# A nanobody against a peptidase family U32 C-terminal domain

The target was a peptidase family U32 C-terminal domain-containing protein, and the binder was a 125-residue nanobody.

Target sequence: MSGNRIGKVTHYFDRISVAVLELTDKIRVGDTLHFLGHATDFKQEVKSLQIEHQNVDEARPGQDVALKVAQKVHPNDAVFKITGEEL

Starting nanobody: QVQLVESGGGLVQAGGSLRLACIASGRTDDVGFLAWFRQAPGKEREFVAAIDTIRGKTYYGESVKGRFTISRDNAKNTVYLQMNRLKPEDTAVYFCAAKIDYLTLSFAPSAFDFWGQGTQVTVSS

Structure prediction before any mutation:
Amino acid sequence: MSGNRIGKVTHYFDRISVAVLELTDKIRVGDTLHFLGHATDFKQEVKSLQIEHQNVDEARPGQDVALKVAQKVHPNDAVFKITGEEL
Amino acid sequence: QVQLVESGGGLVQAGGSLRLACIASGRTDDVGFLAWFRQAPGKEREFVAAIDTIRGKTYYGESVKGRFTISRDNAKNTVYLQMNRLKPEDTAVYFCAAKIDYLTLSFAPSAFDFWGQGTQVTVSS
Repeated sequence: MSGNRIGKVTHYFDRISVAVLELTDKIRVGDTLHFLGHATDFKQEVKSLQIEHQNVDEARPGQDVALKVAQKVHPNDAVFKITGEEL
Repeated sequence: QVQLVESGGGLVQAGGSLRLACIASGRTDDVGFLAWFRQAPGKEREFVAAIDTIRGKTYYGESVKGRFTISRDNAKNTVYLQMNRLKPEDTAVYFCAAKIDYLTLSFAPSAFDFWGQGTQVTVSS
């Protein structure tokens, strides 16, 4: 297990490298996320989050959040929040 | 690349209604916003309405708020502009436009990456 599952990718804007996530748990700027799917396996730190086109420090379940991603992701890729023990 | 084709323009009497359509094709998954602009003779292109392709939230220019409605079909390849209570000042060429950058909230014409050729709307008194 790669940490706590916090949601999934719902959309990827390829030209600007932006993922939209559907959340089942909260995330914050500074968290490390693990994106995992058939063709996706990487970790990255959250440097910014946007909800409704505004920068926020935290996103909660029920909010559609956008963030830049370092690698291509795909709809339905799982997203996990990783603790320091797993880094 | 995104291609946009408008239709539905025409001549209508003041107080009437028209519905414009814009069919989007190509790499439409990259489009963050779809919008309508208009340009009257001798005037700059004016923002009319926009829709967020992910959340469906709509935005309106002040001059059309309450009279015009932007919407999108279930297949997500056609965007509509319902124009009610039309006035002579609504006479313009109406353009469909696509904005790639989902992260910025700007509806200036310069923020839009792809444009249709436009459809004429003429409102007679």

Numbering runs sequentially along each chain and follows no antibody scheme. All structures and binding changes were computed, not measured in the laboratory.

The site combined strand residues of the target (H11, F13, V18 and V20) with polar loop residues (D14, R15, Q50, E52 and H53). The nanobody's first binding loop, CDR1, met H11, D14 and R15. CDR2 covered H11, F13 and V20 and reached E52 and H53, while CDR3 lay against F13, R15, V18, Q50 and H53. Each mutant was made from, and compared with, the best design so far, called the parent sequence.

## 1. Y102R

The predicted verdict on Y102R was much weaker binding. In the parent sequence, this CDR3 tyrosine rested against target F13 and H53, with a backbone hydrogen bond to H53. The mutant could not be placed reliably on the target, which suggested that a flexible, charged chain was a poor substitute among these rings.

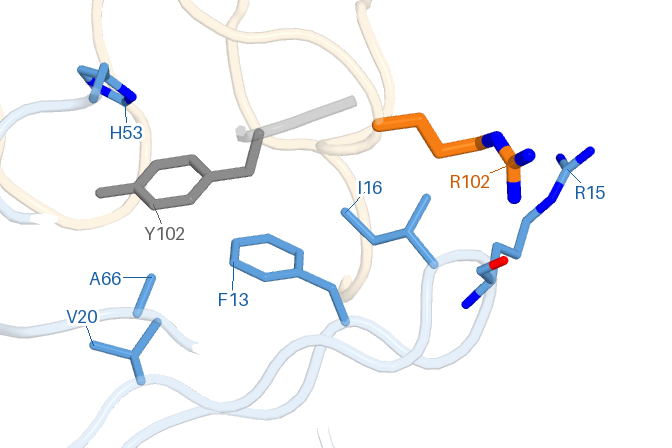
Y102R overlaid on the parent's pose near target F13 and H53, with the old side chain gray, the new one orange and target residues blue. In every panel, a dashed line is a polar contact in that particular model; the text follows the consensus of the predictions, so the two can differ.

## 2. I54W

The I54W mutant was predicted to associate about as readily as the parent sequence. The CDR2 isoleucine had touched target H11, F13 and V20, and tryptophan exchanged the F13 contact for one with T10. Elsewhere, binder R27 gained packing and a backbone hydrogen bond with target R15, though this brought like charges together. The patch seemed to tolerate a larger hydrophobic group without rewarding it, and the swap was not kept.

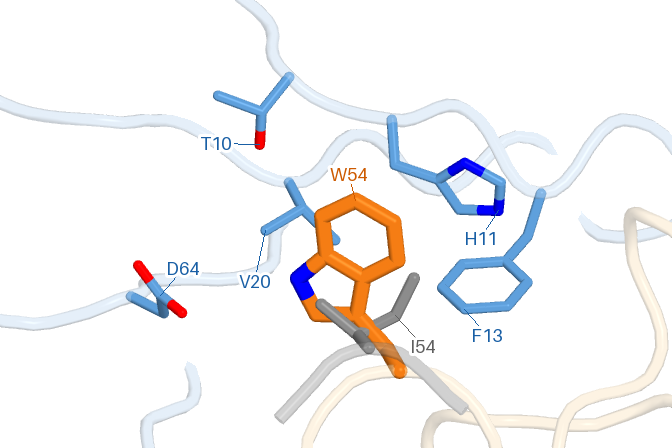
I54W beside target T10, H11, F13 and V20.

## 3. Y102T

With Y102T, the nanobody was expected to bind far less avidly. No dependable pose emerged. Threonine retained a hydroxyl group but was probably too short to bridge target F13 and H53 as tyrosine had. An uncharged replacement had therefore also been costly here.

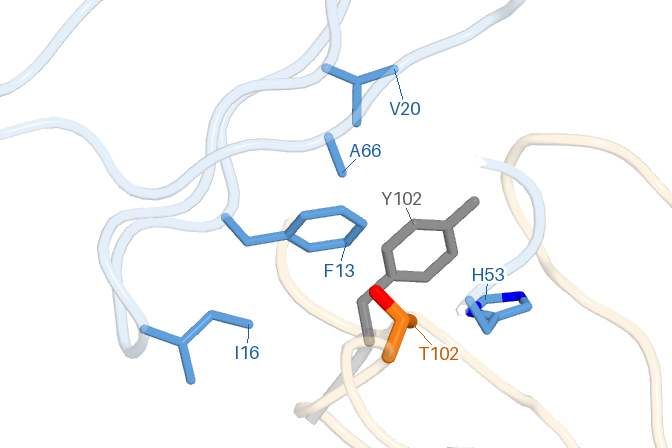
Y102T overlaid on the parent's pose near target F13, H53 and A66.

## 4. R55N and L105P

When edited by R55N and L105P, the nanobody was predicted to bind less strongly. Binder R55 had leaned on target E52, and L105 on H53, but the mutant's placement was uncertain. Asparagine may have lacked reach, or proline may have distorted CDR3; the two effects could not be separated.

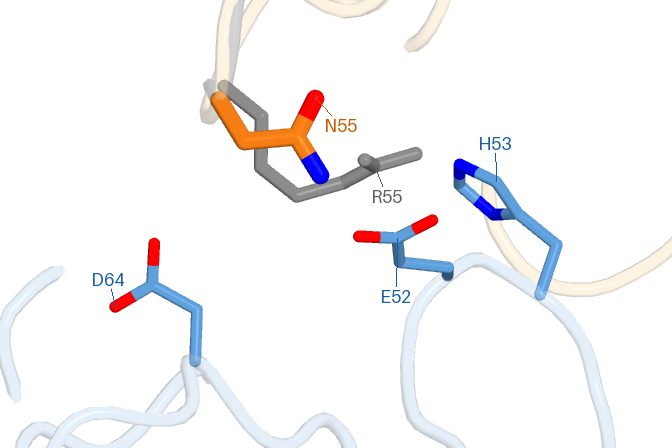
R55N near target E52, H53 and D64.

## 5. D29Q and K57Y

The modelled interaction of the D29Q and K57Y mutant lost much of the parent's strength. Binder D29 had made a backbone hydrogen bond to target H11, and K57 a salt bridge to E52. The new contacts were unresolved. Tyrosine could not supply the positive charge for that bridge, a plausible cost, although D29Q may have contributed.

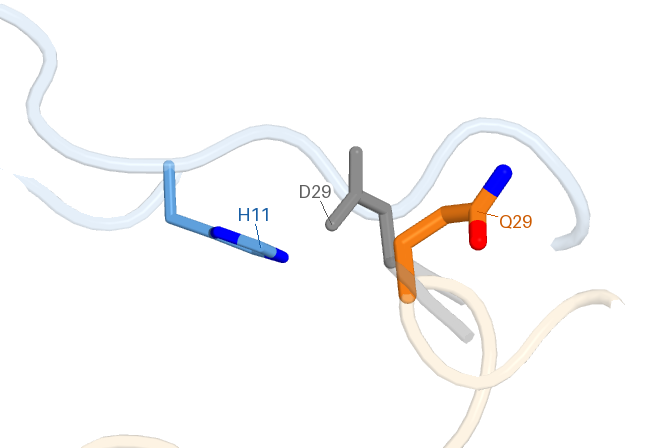
D29Q beside target H11.

## 6. L103K

As far as predicted binding went, L103K was highly detrimental. The CDR3 leucine had sat against target V18 and Q50, whereas the lysine mutant had no well-defined binding mode. Bringing a charged group against valine would mean shedding water with little in return, which may explain the loss.

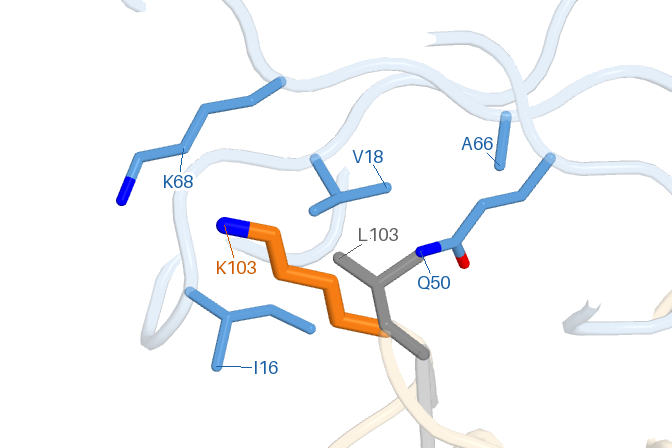
L103K near target V18, Q50, A66 and K68.

## 7. D30E and D52S

For D30E with D52S, the computed verdict was weaker binding. Binder D30 had hydrogen-bonded to the backbone of target D14 and touched R15, while D52 had hydrogen-bonded to H53. The mutant gave no trustworthy pose. Hydrogen bonds depend closely on distance, so lengthening one side chain or shortening the other could have been responsible.

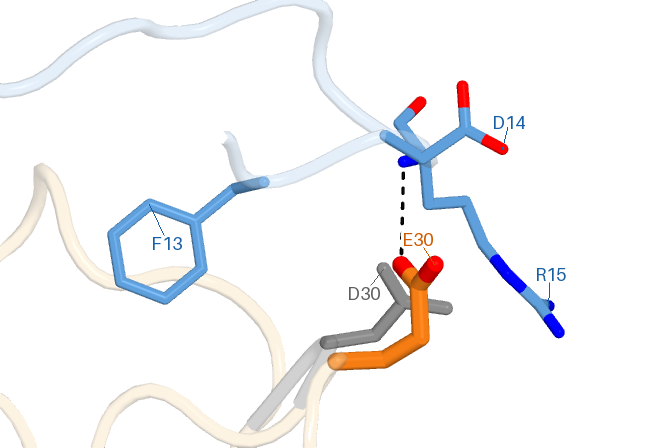
D30E beside target F13, D14 and R15.

## 8. D52Y and Y102F

The mutant carrying D52Y and Y102F was predicted to associate far less readily than the parent sequence. Both original residues had engaged target H53, and the altered complex could not be modelled with confidence. A bulky ring at binder position 52 may have crowded that histidine, but the missing hydroxyl at 102 may also have mattered.

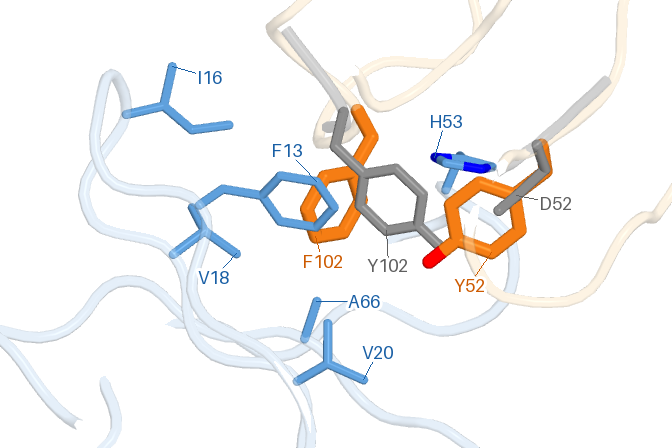
Y102F and D52Y with target F13, V20 and H53.

## 9. L103M

With L103M, the nanobody was expected to bind more avidly. Methionine preserved leucine's contacts with target V18 and Q50, reached A66 as well, and gained a backbone hydrogen bond to Q50. Its unbranched chain apparently followed this surface more closely, without the charge that lysine had brought. This mutant became the parent sequence.

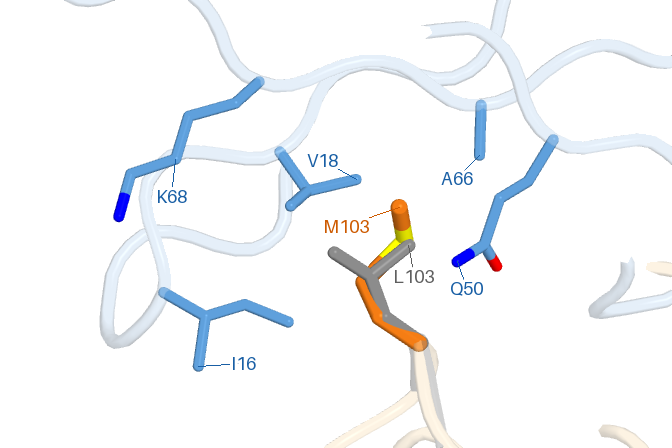
L103M among target V18, Q50 and A66.

## 10. D30E and Y102W

Once edited by D30E and Y102W, the nanobody was predicted to bind much less strongly. Binder D30 had held the target's D14 and R15 loop, and Y102 had lain against F13 and H53; no reliable arrangement was found for their replacements. Tryptophan may have been too large, although D30E had also appeared in an earlier unfavorable pair.

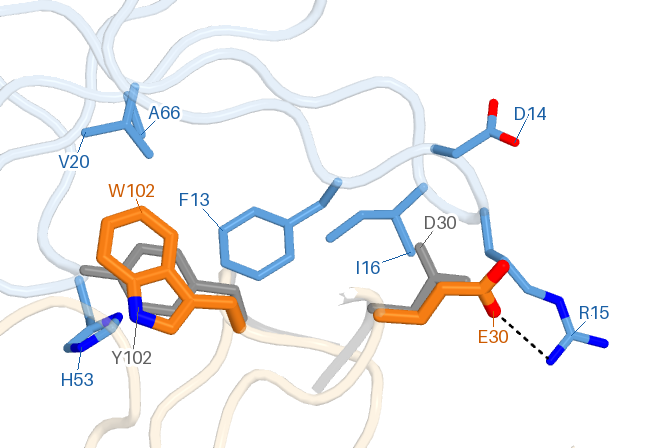
Y102W and D30E with target F13, D14, R15 and H53.

## 11. Y102F and L105F

The computed interaction of the Y102F and L105F mutant was far weaker than the parent's. Yet binder F102 retained tyrosine's contacts and added target A66, and F105 touched H53 as leucine had. Binder R55 traded its packing against E52 for a salt bridge with target D64, while K57 gained packing against E52. These contacts did not explain the loss.

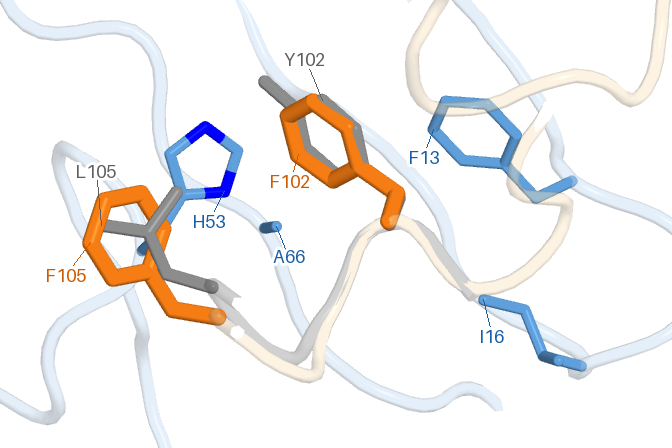
Y102F and L105F near target F13, H53 and A66.

## 12. D30Q and M103S

For predicted binding, D30Q with M103S was strongly detrimental. The mutant's position on the target was unclear. Glutamine removed a negative charge near target R15, and serine was probably too small to cover V18, Q50 and A66 as methionine had. Either change could have been costly.

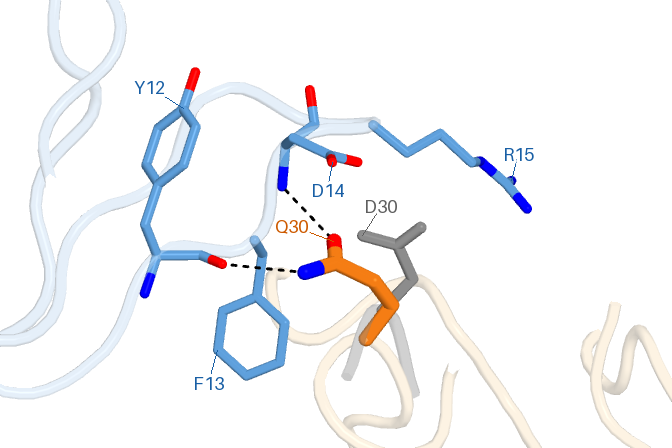
D30Q beside target Y12, F13, D14 and R15.

## 13. R55S and I100F

The predicted verdict on R55S with I100F was improved binding. Binder R55 had rested on target E52, whereas serine only grazed D64. In CDR3, phenylalanine took over isoleucine's contact with target R15. An aromatic face can attract arginine's positive charge, which offered one explanation, but neither swap was tested alone. Both entered the parent sequence.

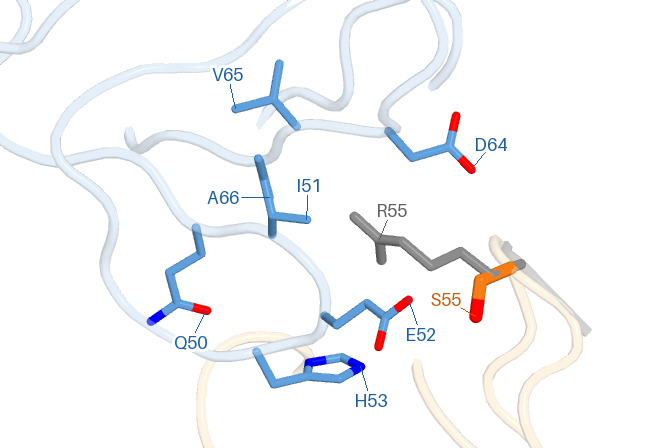
R55S near target E52, H53 and D64.

## 14. D29S

The D29S mutant was predicted to associate about as readily as the parent sequence. The backbone hydrogen bond to target H11 persisted, suggesting that it did not need aspartate's side chain. The parent sequence stayed unchanged.

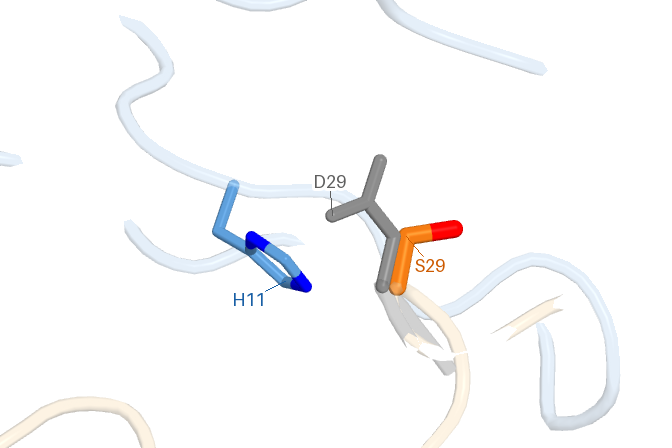
D29S beside target H11.

## 15. K99R

With K99R, the nanobody was expected to bind much as before. Neither residue made lasting contact with the target from this CDR3 position, and the charge was conserved, so the interface probably changed little. The swap was not kept.

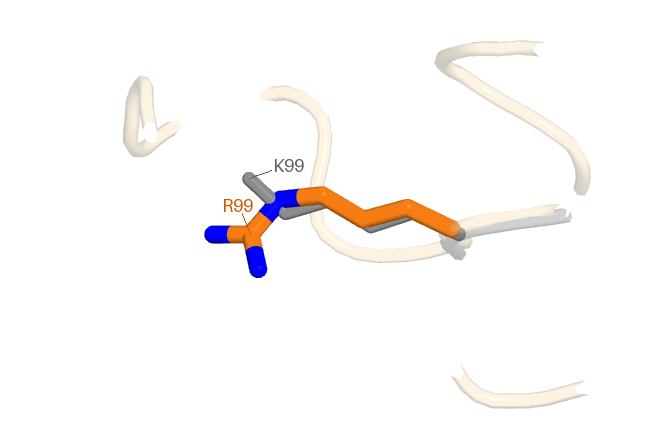
K99R, with no target residue close enough to be drawn.

## 16. R27G and D29S

When edited by R27G and D29S, the nanobody was predicted to bind more strongly. Binder R27 had formed a salt bridge with target D14 in the starting design, but it had no stable partner in this parent, and glycine had none either. Binder S29 kept the backbone bond to target H11, and neighboring D30 gained a salt bridge with target R15.

Because D29S alone had been neutral, the gain pointed to R27G, by itself or together with serine. Removing a positive charge, or loosening CDR1, may have helped D30 pair with R15. Both swaps were carried forward.

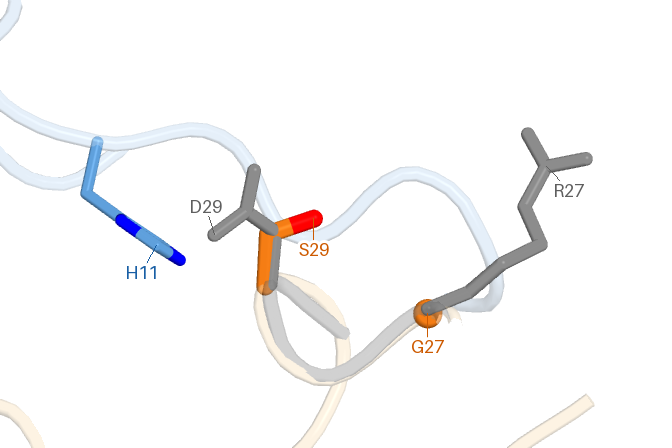
D29S and R27G with target H11.

## 17. I54E

The modelled interaction of the I54E mutant lost a great deal of strength against the parent sequence. Isoleucine had covered target H11, F13 and V20, and glutamate yielded no convincing pose. Since tryptophan had been tolerated, the likely problem was charge on a largely nonpolar patch rather than size.

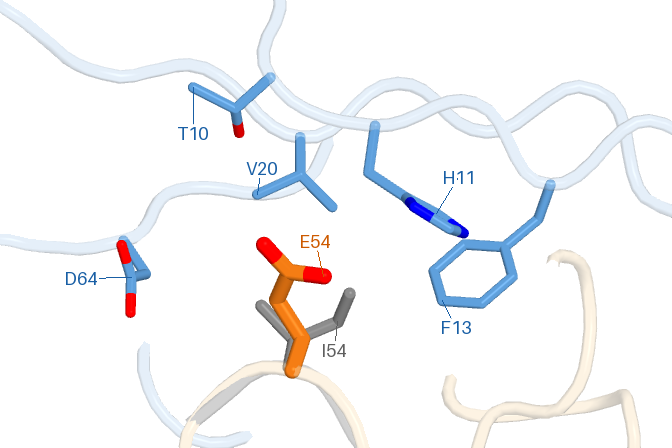
I54E overlaid on the parent's pose near target H11, F13 and V20.

## 18. D30L and V31F

As far as computed binding went, D30L with V31F was very detrimental. Despite lying near the like charge of target D14, binder D30 had hydrogen-bonded to the backbone of D14 and R15 and formed the salt bridge with R15. Leucine merely brushed these residues and F13. Binder position 31 only skimmed target F13 before and after, so the lost aspartate contacts were the likelier cause, though V31F could not be excluded.

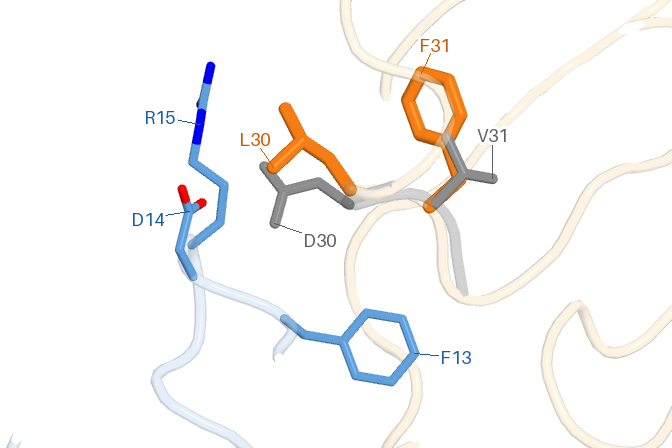
D30L and V31F beside target F13, D14 and R15.

## The resulting design

The best design was mutant 16, which carried R27G, D29S, R55S, I100F and L103M. It was predicted to bind far better than the starting nanobody, and its interface was modelled with confidence.

Final nanobody: QVQLVESGGGLVQAGGSLRLACIASGGTSDVGFLAWFRQAPGKEREFVAAIDTISGKTYYGESVKGRFTISRDNAKNTVYLQMNRLKPEDTAVYFCAAKFDYMTLSFAPSAFDFWGQGTQVTVSS

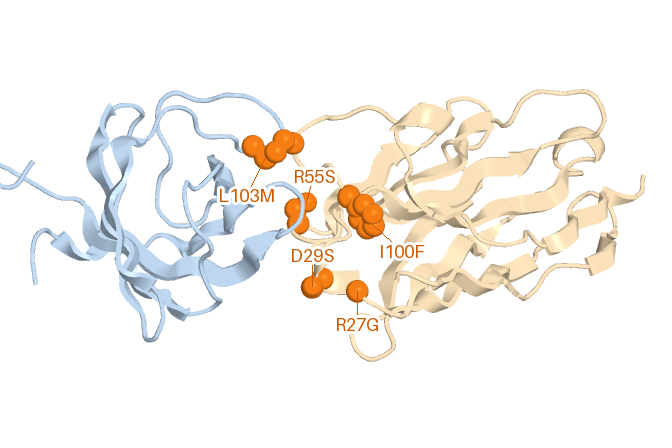
The whole final complex, with the target pale blue, the nanobody pale orange and the side chains that differ from the start as orange spheres.

## What this target wanted from a binder

The predictions favored uncharged, largely hydrophobic side chains over the target's strands. Binder I54 covered H11, F13 and V20, flexible M103 fitted against V18, Q50 and A66, and Y102 met F13, H53 and A66. Every mutant lacking that tyrosine fared far worse, although aromatic replacements were tested only alongside other swaps.

Around this center, the favored design placed complementary groups against the target's loops. The short acidic D30 and aromatic F100 met R15, positive K57 paired with E52, and D52 hydrogen-bonded to H53, which binder F33 and L105 also flanked. Support for these positions came from modelled contacts and paired swaps, so their individual importance was less certain. Small residues sufficed at binder positions 27, 29 and 55.

The predictions argued against glutamate at binder position 54, lysine at 103 and replacement of Y102, and, more tentatively, against disturbing D30, D52, K57 or L105.